# Substitutions in a minibinder against a MarR family regulator

The target was a MarR family transcriptional regulator from Microbacteriaceae.

Target sequence: MTHERDPGQVLTELINEVFRANGAFLAAGNHLTSAAGLTAAKLQVLGFIRRGPVTVASLARSRGLSRQSVQEAANRLIADGLVEREENPDDGRAPLLRITAEGWRAFRATEPARDAWANQTARSVNVADIETTITVLRTLRDTISDGRPSRGQSERTIARQTPTVRP

Starting minibinder: PDFEAMDNDERFDAAEALLKKLENGDTSPEVVGAFLEVLKEMAKSSPNRTQAPPMYIDLLEILAAQ

Predicted structure:
Amino acid sequence: MTHERDPGQVLTELINEVFRANGAFLAAGNHLTSAAGLTAAKLQVLGFIRRGPVTVASLARSRGLSRQSVQEAANRLIADGLVEREENPDDGRAPLLRITAEGWRAFRATEPARDAWANQTARSVNVADIETTITVLRTLRDTISDGRPSRGQSERTIARQTPTVRP
Amino acid sequence: PDFEAMDNDERFDAAEALLKKLENGDTSPEVVGAFLEVLKEMAKSSPNRTQAPPMYIDLLEILAAQ
């Protein structure tokens, strides 16, 4: 009989693997976009914006990207006519980024290559394992968002996410 | 699926999956109906911040090509 592994250690291993997988996914994305003449950063940011109008700050925060890198990609996308600025009724100082009809069509045009890659890559794993992984990651994300401590605790960061998390 | 219980990221993902089925020729009443329902929930939940209009236009173009 094997002792159950410490849940904190297993979570730490998962977090480290997520960082490595992110690197691999970005590298694969760069390869796919280079053949189409688009930068991976532009396609990635365009893909996030396609989901609905969003401010630069909110997009950067929700995706773990630097505000500067998001702004630079957005500026290029606007210059290309793929994204436009829209007035933000909630904050006139923070315009919303909205995908244009041309941007929507351009993003959708990359879908066959992305689907071919995803389907080929997914052959390495069971789909049920992918579904379980999605559920686990979603649960963790929700837990972290809901579990903020009270403001009375003086801390620089709660659960500061460094490459190495300590229980 | 209960689109009212989803958040808007889940709704968008479901809508995109349904749009892909439509683009691949599955225009059954079940698929079209589910697509319209999720677009309605997306628009209702975020009336000023939704991508439902361009996806609805995509549906109309698909059906017109039938």

All structures and outcomes described here were computed, and none came from a binding measurement.

## Step 1: leucine in place of Phe12, aspartate in place of Glu16

Leucine in place of Phe12 with aspartate in place of Glu16 seemed highly unfavorable to predicted binding. In the starting design, which remained the baseline, these first-helix residues both met the target: Phe12 lay against its Arg50, Arg51 and Trp104, and Glu16 formed a salt bridge with its Arg50. The variant could not be placed reliably, so its contacts were unknown.

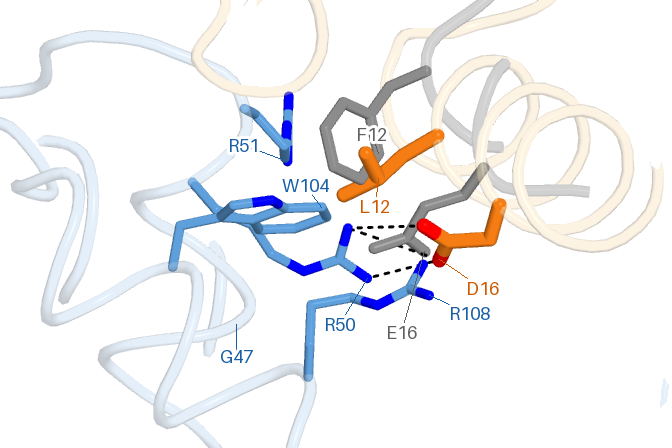
Leu12 and Asp16 near target Arg50, Arg51 and Trp104, with old side chains gray, new ones orange and target residues blue. Here and below, any dashes link polar atoms that lie close in one sampled model; some don't hold up in repeat predictions, and the text doesn't count them.

## Step 2: aspartate in place of Leu19

Aspartate in place of Leu19 pushed predicted binding downward. The first-helix leucine had grazed target Trp104 and Arg108, whereas aspartate made no lasting contact despite the nearby positive charge. The binder shifted, and its Phe12 left Trp104, a loss that new packing by its Pro53 and Pro54 apparently did not offset.

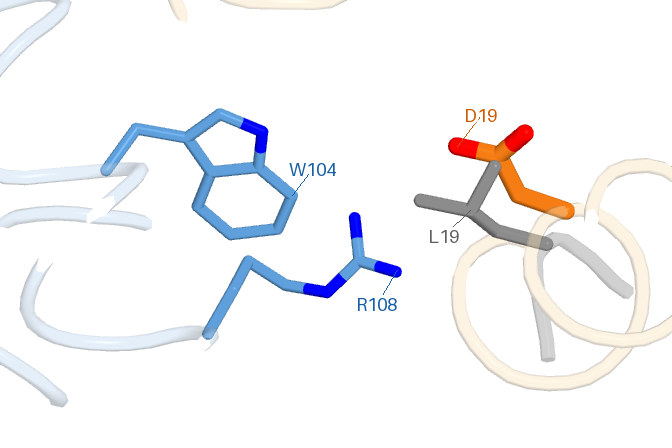
Aspartate in place of Leu19, with target Trp104 and Arg108.

## Step 3: phenylalanine in place of Leu19

With phenylalanine in place of Leu19, the modelled interface became weaker. The ring rested on target Arg108, but the binder again moved. Leucine may have fitted this edge of the interface better than either a charged or a bulkier residue, and it was retained.

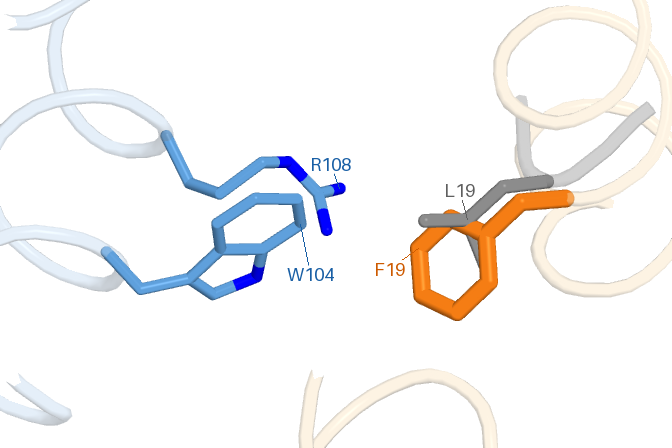
Phenylalanine in place of Leu19, with target Trp104 and Arg108.

## Step 4: threonine in place of Asn48, phenylalanine in place of Pro54

The variant with threonine in place of Asn48 and phenylalanine in place of Pro54 gained predicted affinity and became the baseline. The loop asparagine had brushed target Pro53 and Glu86, while threonine made no stable contact. In the third helix, proline had only skimmed target Trp104, but phenylalanine covered Ile99, Thr100, Ala101 and Trp104. The binder repositioned, bringing its Pro47 onto target Gly52. The added nonpolar contact was a plausible cause, although neither substitution was tested alone.

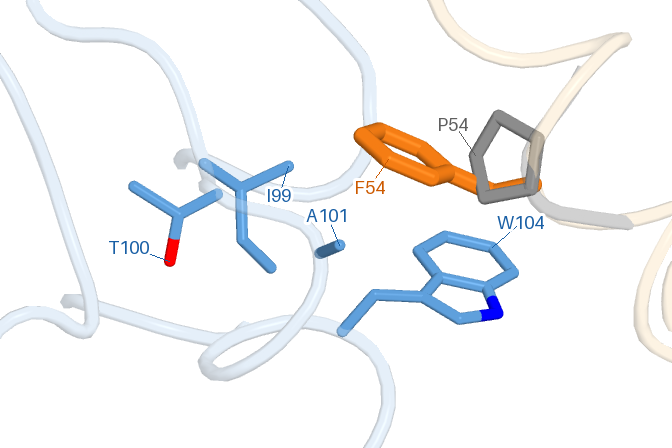
Phenylalanine in place of Pro54, with target Ile99, Thr100, Ala101 and Trp104, and the old binder overlaid on the new pose.

## Step 5: tyrosine in place of Asp9

Tyrosine in place of Asp9 appeared unfavorable to computed binding. The first-helix aspartate had held target Arg51 through a salt bridge and a backbone hydrogen bond. Tyrosine merely leaned on that arginine, and binder Gln51 lost its packing against target Arg51 and Gly52. A neutral ring was probably a poor exchange for the charge pair.

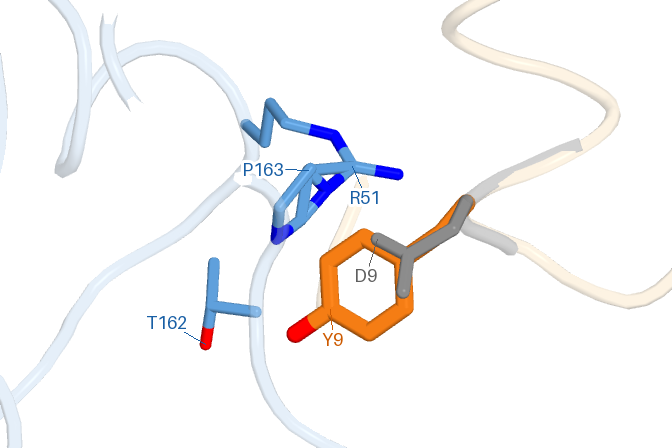
Tyrosine in place of Asp9, with target Arg51, Thr162 and Pro163, and the old binder overlaid on the new pose.

## Step 6: aspartate in place of Glu16, histidine in place of Phe54

Aspartate in place of Glu16 with histidine in place of Phe54 left predicted binding essentially level, and the baseline stood. Asp16 preserved both the salt bridge to target Arg50 and the proximity to the like-charged Glu111. His54 packed only against target Trp104, yet the reduced contact carried no evident net cost. The tolerance of Asp16 here suggested that Leu12 had been the main liability in step 1.

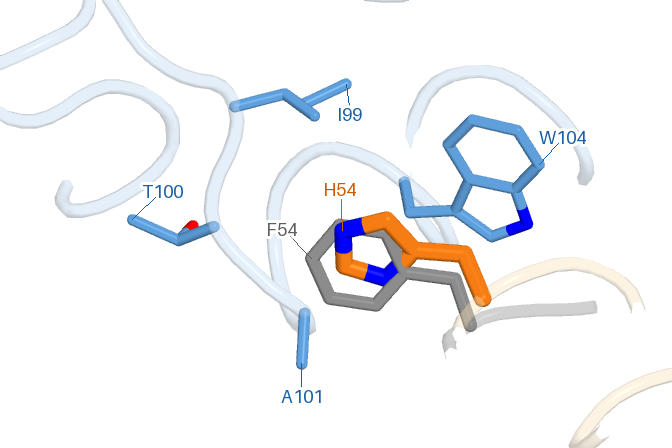
Histidine in place of Phe54, with target Ile99, Thr100, Ala101 and Trp104.

## Step 7: glutamate in place of Phe12

With glutamate in place of Phe12, the predicted interface became much weaker. Of the ring's partners on the target, Arg50, Arg51 and Trp104, glutamate kept only Arg51 and formed no salt bridge. The binder moved, and its Asp9 lost the backbone hydrogen bond to Arg51. Although lined with arginines, this site seemed to need a broad, flat surface more than an opposite charge.

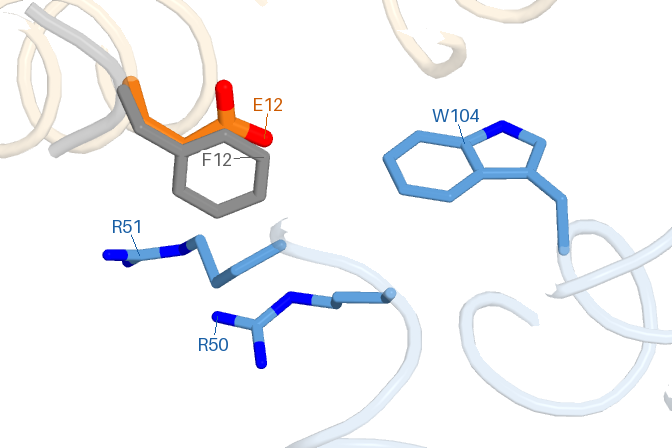
Glutamate in place of Phe12, with target Arg50, Arg51 and Trp104.

## Step 8: tyrosine in place of Glu10

The variant with tyrosine in place of Glu10 lost predicted affinity. Neither side chain at this first-helix position touched the target consistently, so the contacts did not explain the result.

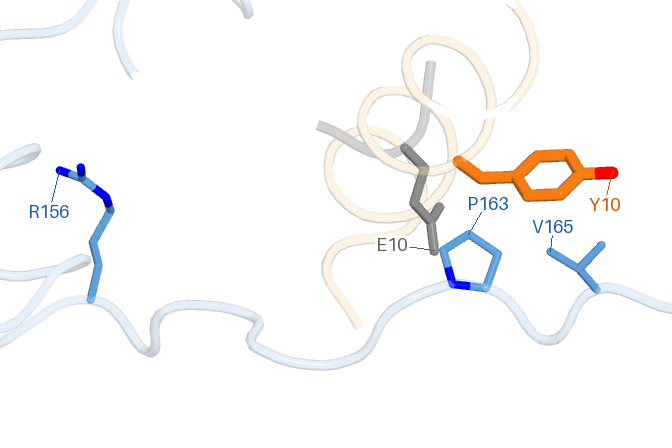
Tyrosine in place of Glu10, with target Arg156, Pro163 and Val165.

## Step 9: asparagine in place of Gln51, isoleucine in place of Phe54

Asparagine in place of Gln51 with isoleucine in place of Phe54 seemed inconsequential for predicted binding, and neither was kept. Asn51, in the third helix, retained the hydrogen bond to the backbone of target Arg50 but lost the packing on Arg51 and Gly52. Ile54 reached target Ile99 and Trp104 but not Thr100 or Ala101. A shift may have compensated, since it paired binder Glu16 with target Arg108 and binder Arg49 with target Asp90.

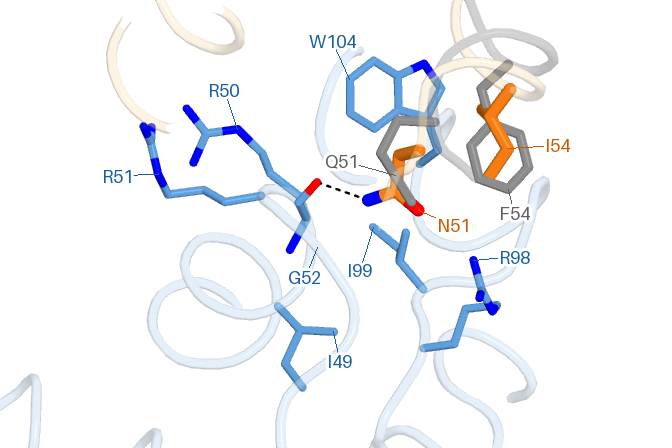
Asn51 and Ile54 in place of glutamine and phenylalanine, with target residues including Arg50, Arg51, Gly52, Ile99 and Trp104.

## Step 10: tyrosine in place of Pro47

Tyrosine in place of Pro47 pushed predicted binding upward and was carried into the baseline. This loop position had contacted only target Gly52, whereas tyrosine spread across Arg51, Gly52 and Pro53. Binder Gln51 meanwhile moved its packing from target Arg51 and Gly52 to Trp104. The ring probably suited this stretch because glycine leaves the backbone exposed and proline offers a nonpolar face.

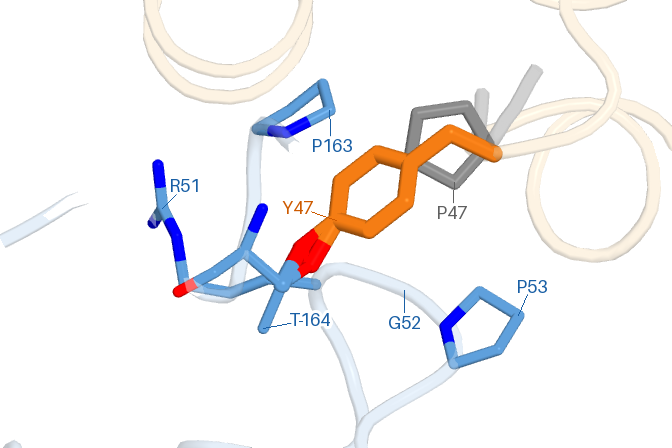
Tyrosine in place of Pro47, with target residues including Arg51, Gly52 and Pro53.

## Step 11: serine in place of Glu23, glutamate in place of Asp58

With serine in place of Glu23 and glutamate in place of Asp58, the modelled interface became neither stronger nor weaker, and the baseline was unchanged. Ser23, in the first helix, gave up a salt bridge to target Arg108 but also removed a negative charge near target Glu111. Glu58, in the third helix, kept the hydrogen bond to target Trp104 and the salt bridge to Arg108, and added packing against that arginine. These effects may have cancelled.

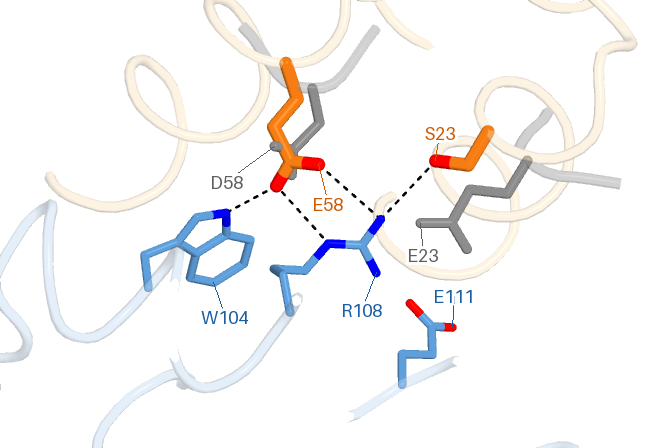
Glu58 and Ser23 in place of aspartate and glutamate, with target Trp104, Arg108 and Glu111.

## Step 12: valine in place of Glu16

The variant with valine in place of Glu16 roughly matched the baseline in predicted affinity and was not adopted. The salt bridge to target Arg50 gave way to a glancing contact, suggesting that this charge pair contributed little overall.

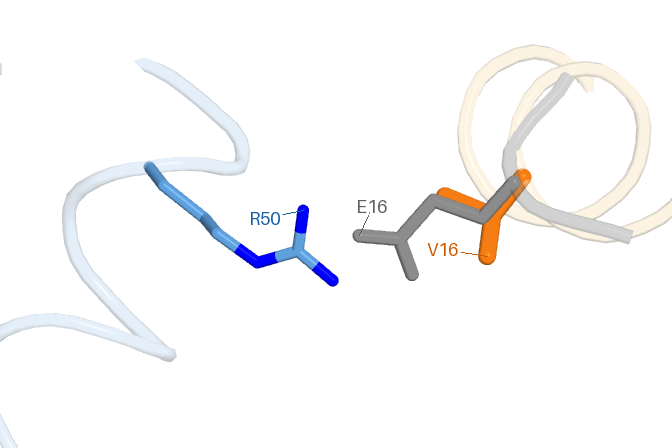
Valine in place of Glu16, with target Arg50.

## Step 13: proline in place of Ile57

Proline in place of Ile57 appeared strongly unfavorable to predicted binding. Neither residue made sustained contact with the target, but binder Gln51 slipped from target Trp104 back to Arg51 and Gly52. Proline lacks a backbone amide hydrogen and may have distorted the third helix, which presented the binder's Phe54, Met55 and Asp58 to Trp104.

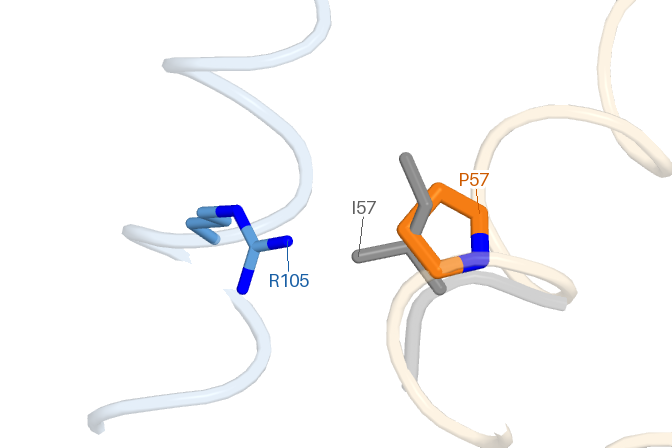
Proline in place of Ile57, with target Arg105.

## Step 14: aspartate in place of Glu23, tyrosine in place of Phe54

Aspartate in place of Glu23 with tyrosine in place of Phe54 raised predicted binding, and both entered the baseline. Like glutamate, Asp23 paired with target Arg108 and lay close to Glu111. Tyr54 packed against target Ile99, Thr100, Ala101 and Trp104 and added hydrogen bonds to the backbone of Ile99 and Ala101. Its hydroxyl offered a likely explanation, but the substitutions were not separated.

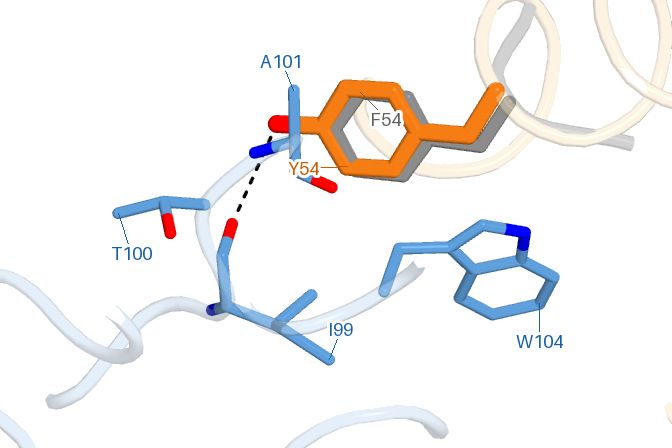
Tyrosine in place of Phe54, with target Ile99, Thr100, Ala101 and Trp104.

## Step 15: valine in place of Tyr54, isoleucine in place of Met55

With valine in place of Tyr54 and isoleucine in place of Met55, the computed interface became far weaker. Val54 lost the backbone hydrogen bonds and reached only target Ala101 and Trp104. Ile55 still met Trp104, as methionine had, but binder Gln51 no longer did. Both new residues branch near the backbone and may also have suited the helix poorly.

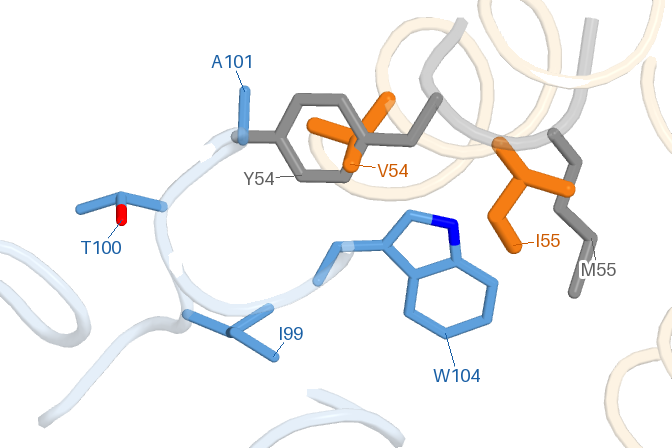
Val54 and Ile55 in place of tyrosine and methionine, with target Ile99, Thr100, Ala101 and Trp104.

## Step 16: tyrosine in place of Phe12, glycine in place of Asp23

The variant with tyrosine in place of Phe12 and glycine in place of Asp23 showed a loss of predicted affinity. Tyr12 kept the packing on target Arg50, Arg51 and Trp104 and added a hydrogen bond to Arg50. Gly23 lost the salt bridge to target Arg108. Because serine had been tolerated there in step 11, glycine may have acted by loosening the helix, although a cost from Tyr12 could not be excluded.

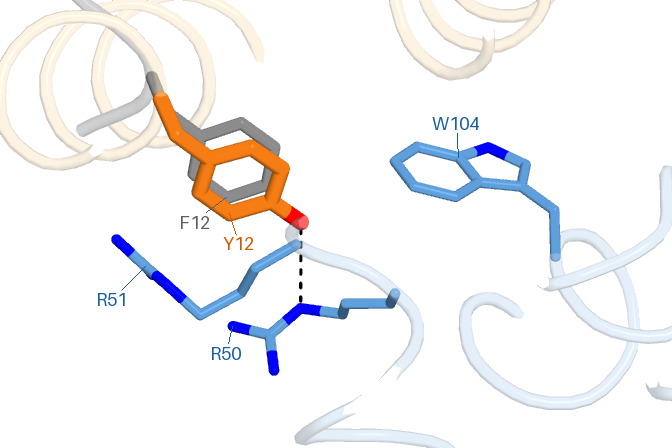
Tyrosine in place of Phe12, with target Arg50, Arg51 and Trp104.

## Step 17: isoleucine in place of Tyr54

Isoleucine in place of Tyr54 seemed unfavorable to predicted binding. It touched target Ala101 and Trp104 but lost Ile99, Thr100 and the backbone hydrogen bonds, and binder Gln51 left Trp104. This single substitution supported a role for tyrosine's reach and hydroxyl, particularly as isoleucine had matched phenylalanine in the paired variant of step 9.

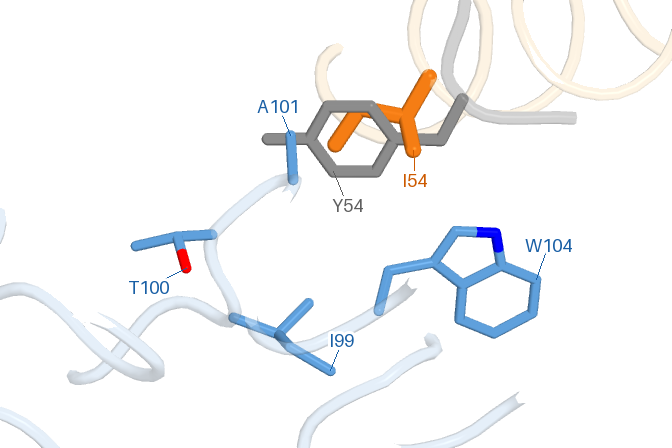
Isoleucine in place of Tyr54, with target Ile99, Thr100, Ala101 and Trp104.

## Step 18: valine in place of Asp7

Valine in place of Asp7 moved predicted binding in neither direction and was not retained. Consistent with this, the loop position made no persistent target contact with either side chain.

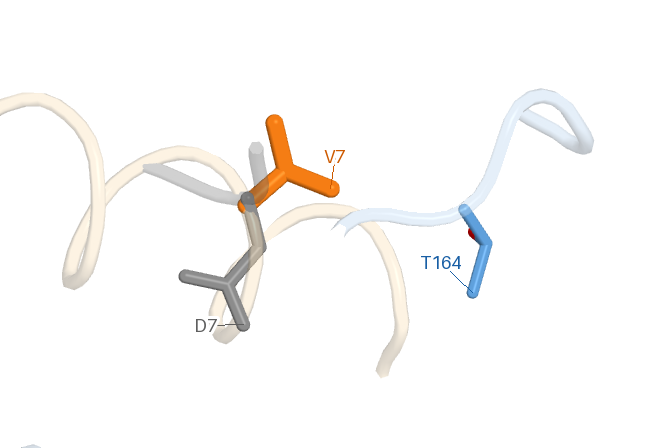
Valine in place of Asp7, with target Thr164, and the old binder overlaid on the new pose.

## Step 19: aspartate in place of Asn8, isoleucine in place of Asp58

With aspartate in place of Asn8 and isoleucine in place of Asp58, the predicted interface became much weaker. Position 8, in the first helix, had no regular target contact before or after. Ile58 exchanged the hydrogen bond to target Trp104 and the salt bridge to Arg108 for simple packing. The binder shifted, and its Tyr54 lost the bond to the backbone of target Ala101 while gaining one to Arg98. Removal of the acid at 58 was the likelier cause, though it was not isolated.

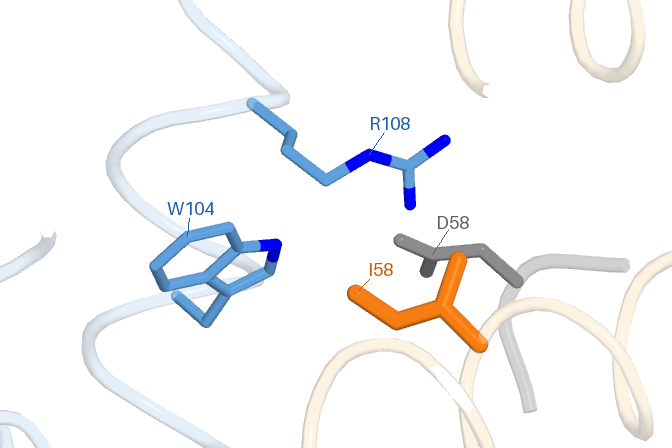
Isoleucine in place of Asp58, with target Trp104 and Arg108.

## Final design and target preferences

The best design came from step 14 and carried Asp23, Tyr47, Thr48 and Tyr54. Its interface was modelled with confidence, and its predicted binding far exceeded that of the starting design.

Final minibinder: PDFEAMDNDERFDAAEALLKKLDNGDTSPEVVGAFLEVLKEMAKSSYTRTQAPYMYIDLLEILAAQ

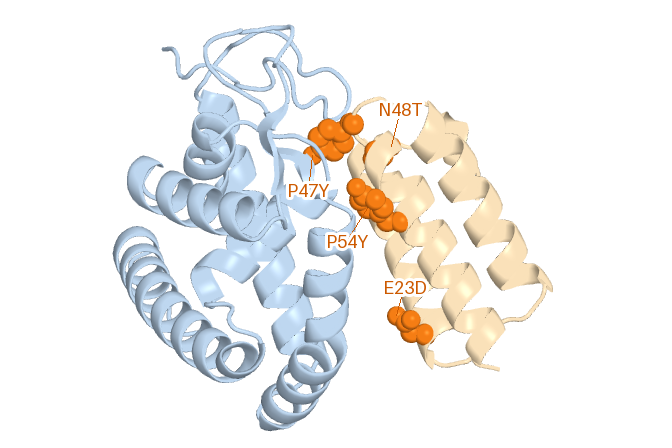
The final complex, with the target pale blue, the binder pale orange and side chains that differ from the start as orange spheres.

The predictions favored a binder that surrounded target Trp104, using its Phe12, Gln51, Tyr54, Met55 and Asp58. Aromatic rings were preferred at three sites: phenylalanine at 12 against target Arg50, Arg51 and Trp104, tyrosine at 54 bonded to the backbone of target Ile99 and Ala101, and tyrosine at 47 over target Gly52. Around these, the models favored leucine at 19, aspartate at 9 for target Arg51, and an acid at 58 for target Trp104 and Arg108. Binder positions 7 and 16 were more permissive, as was 23 in some pairings.

The predictions argued against replacing the ring at 12 with a smaller or charged residue, exchanging Tyr54 for a branched aliphatic one, and placing proline within the third helix. Added rings were not favored everywhere: at binder positions 9, 10 and 19, they lowered predicted affinity.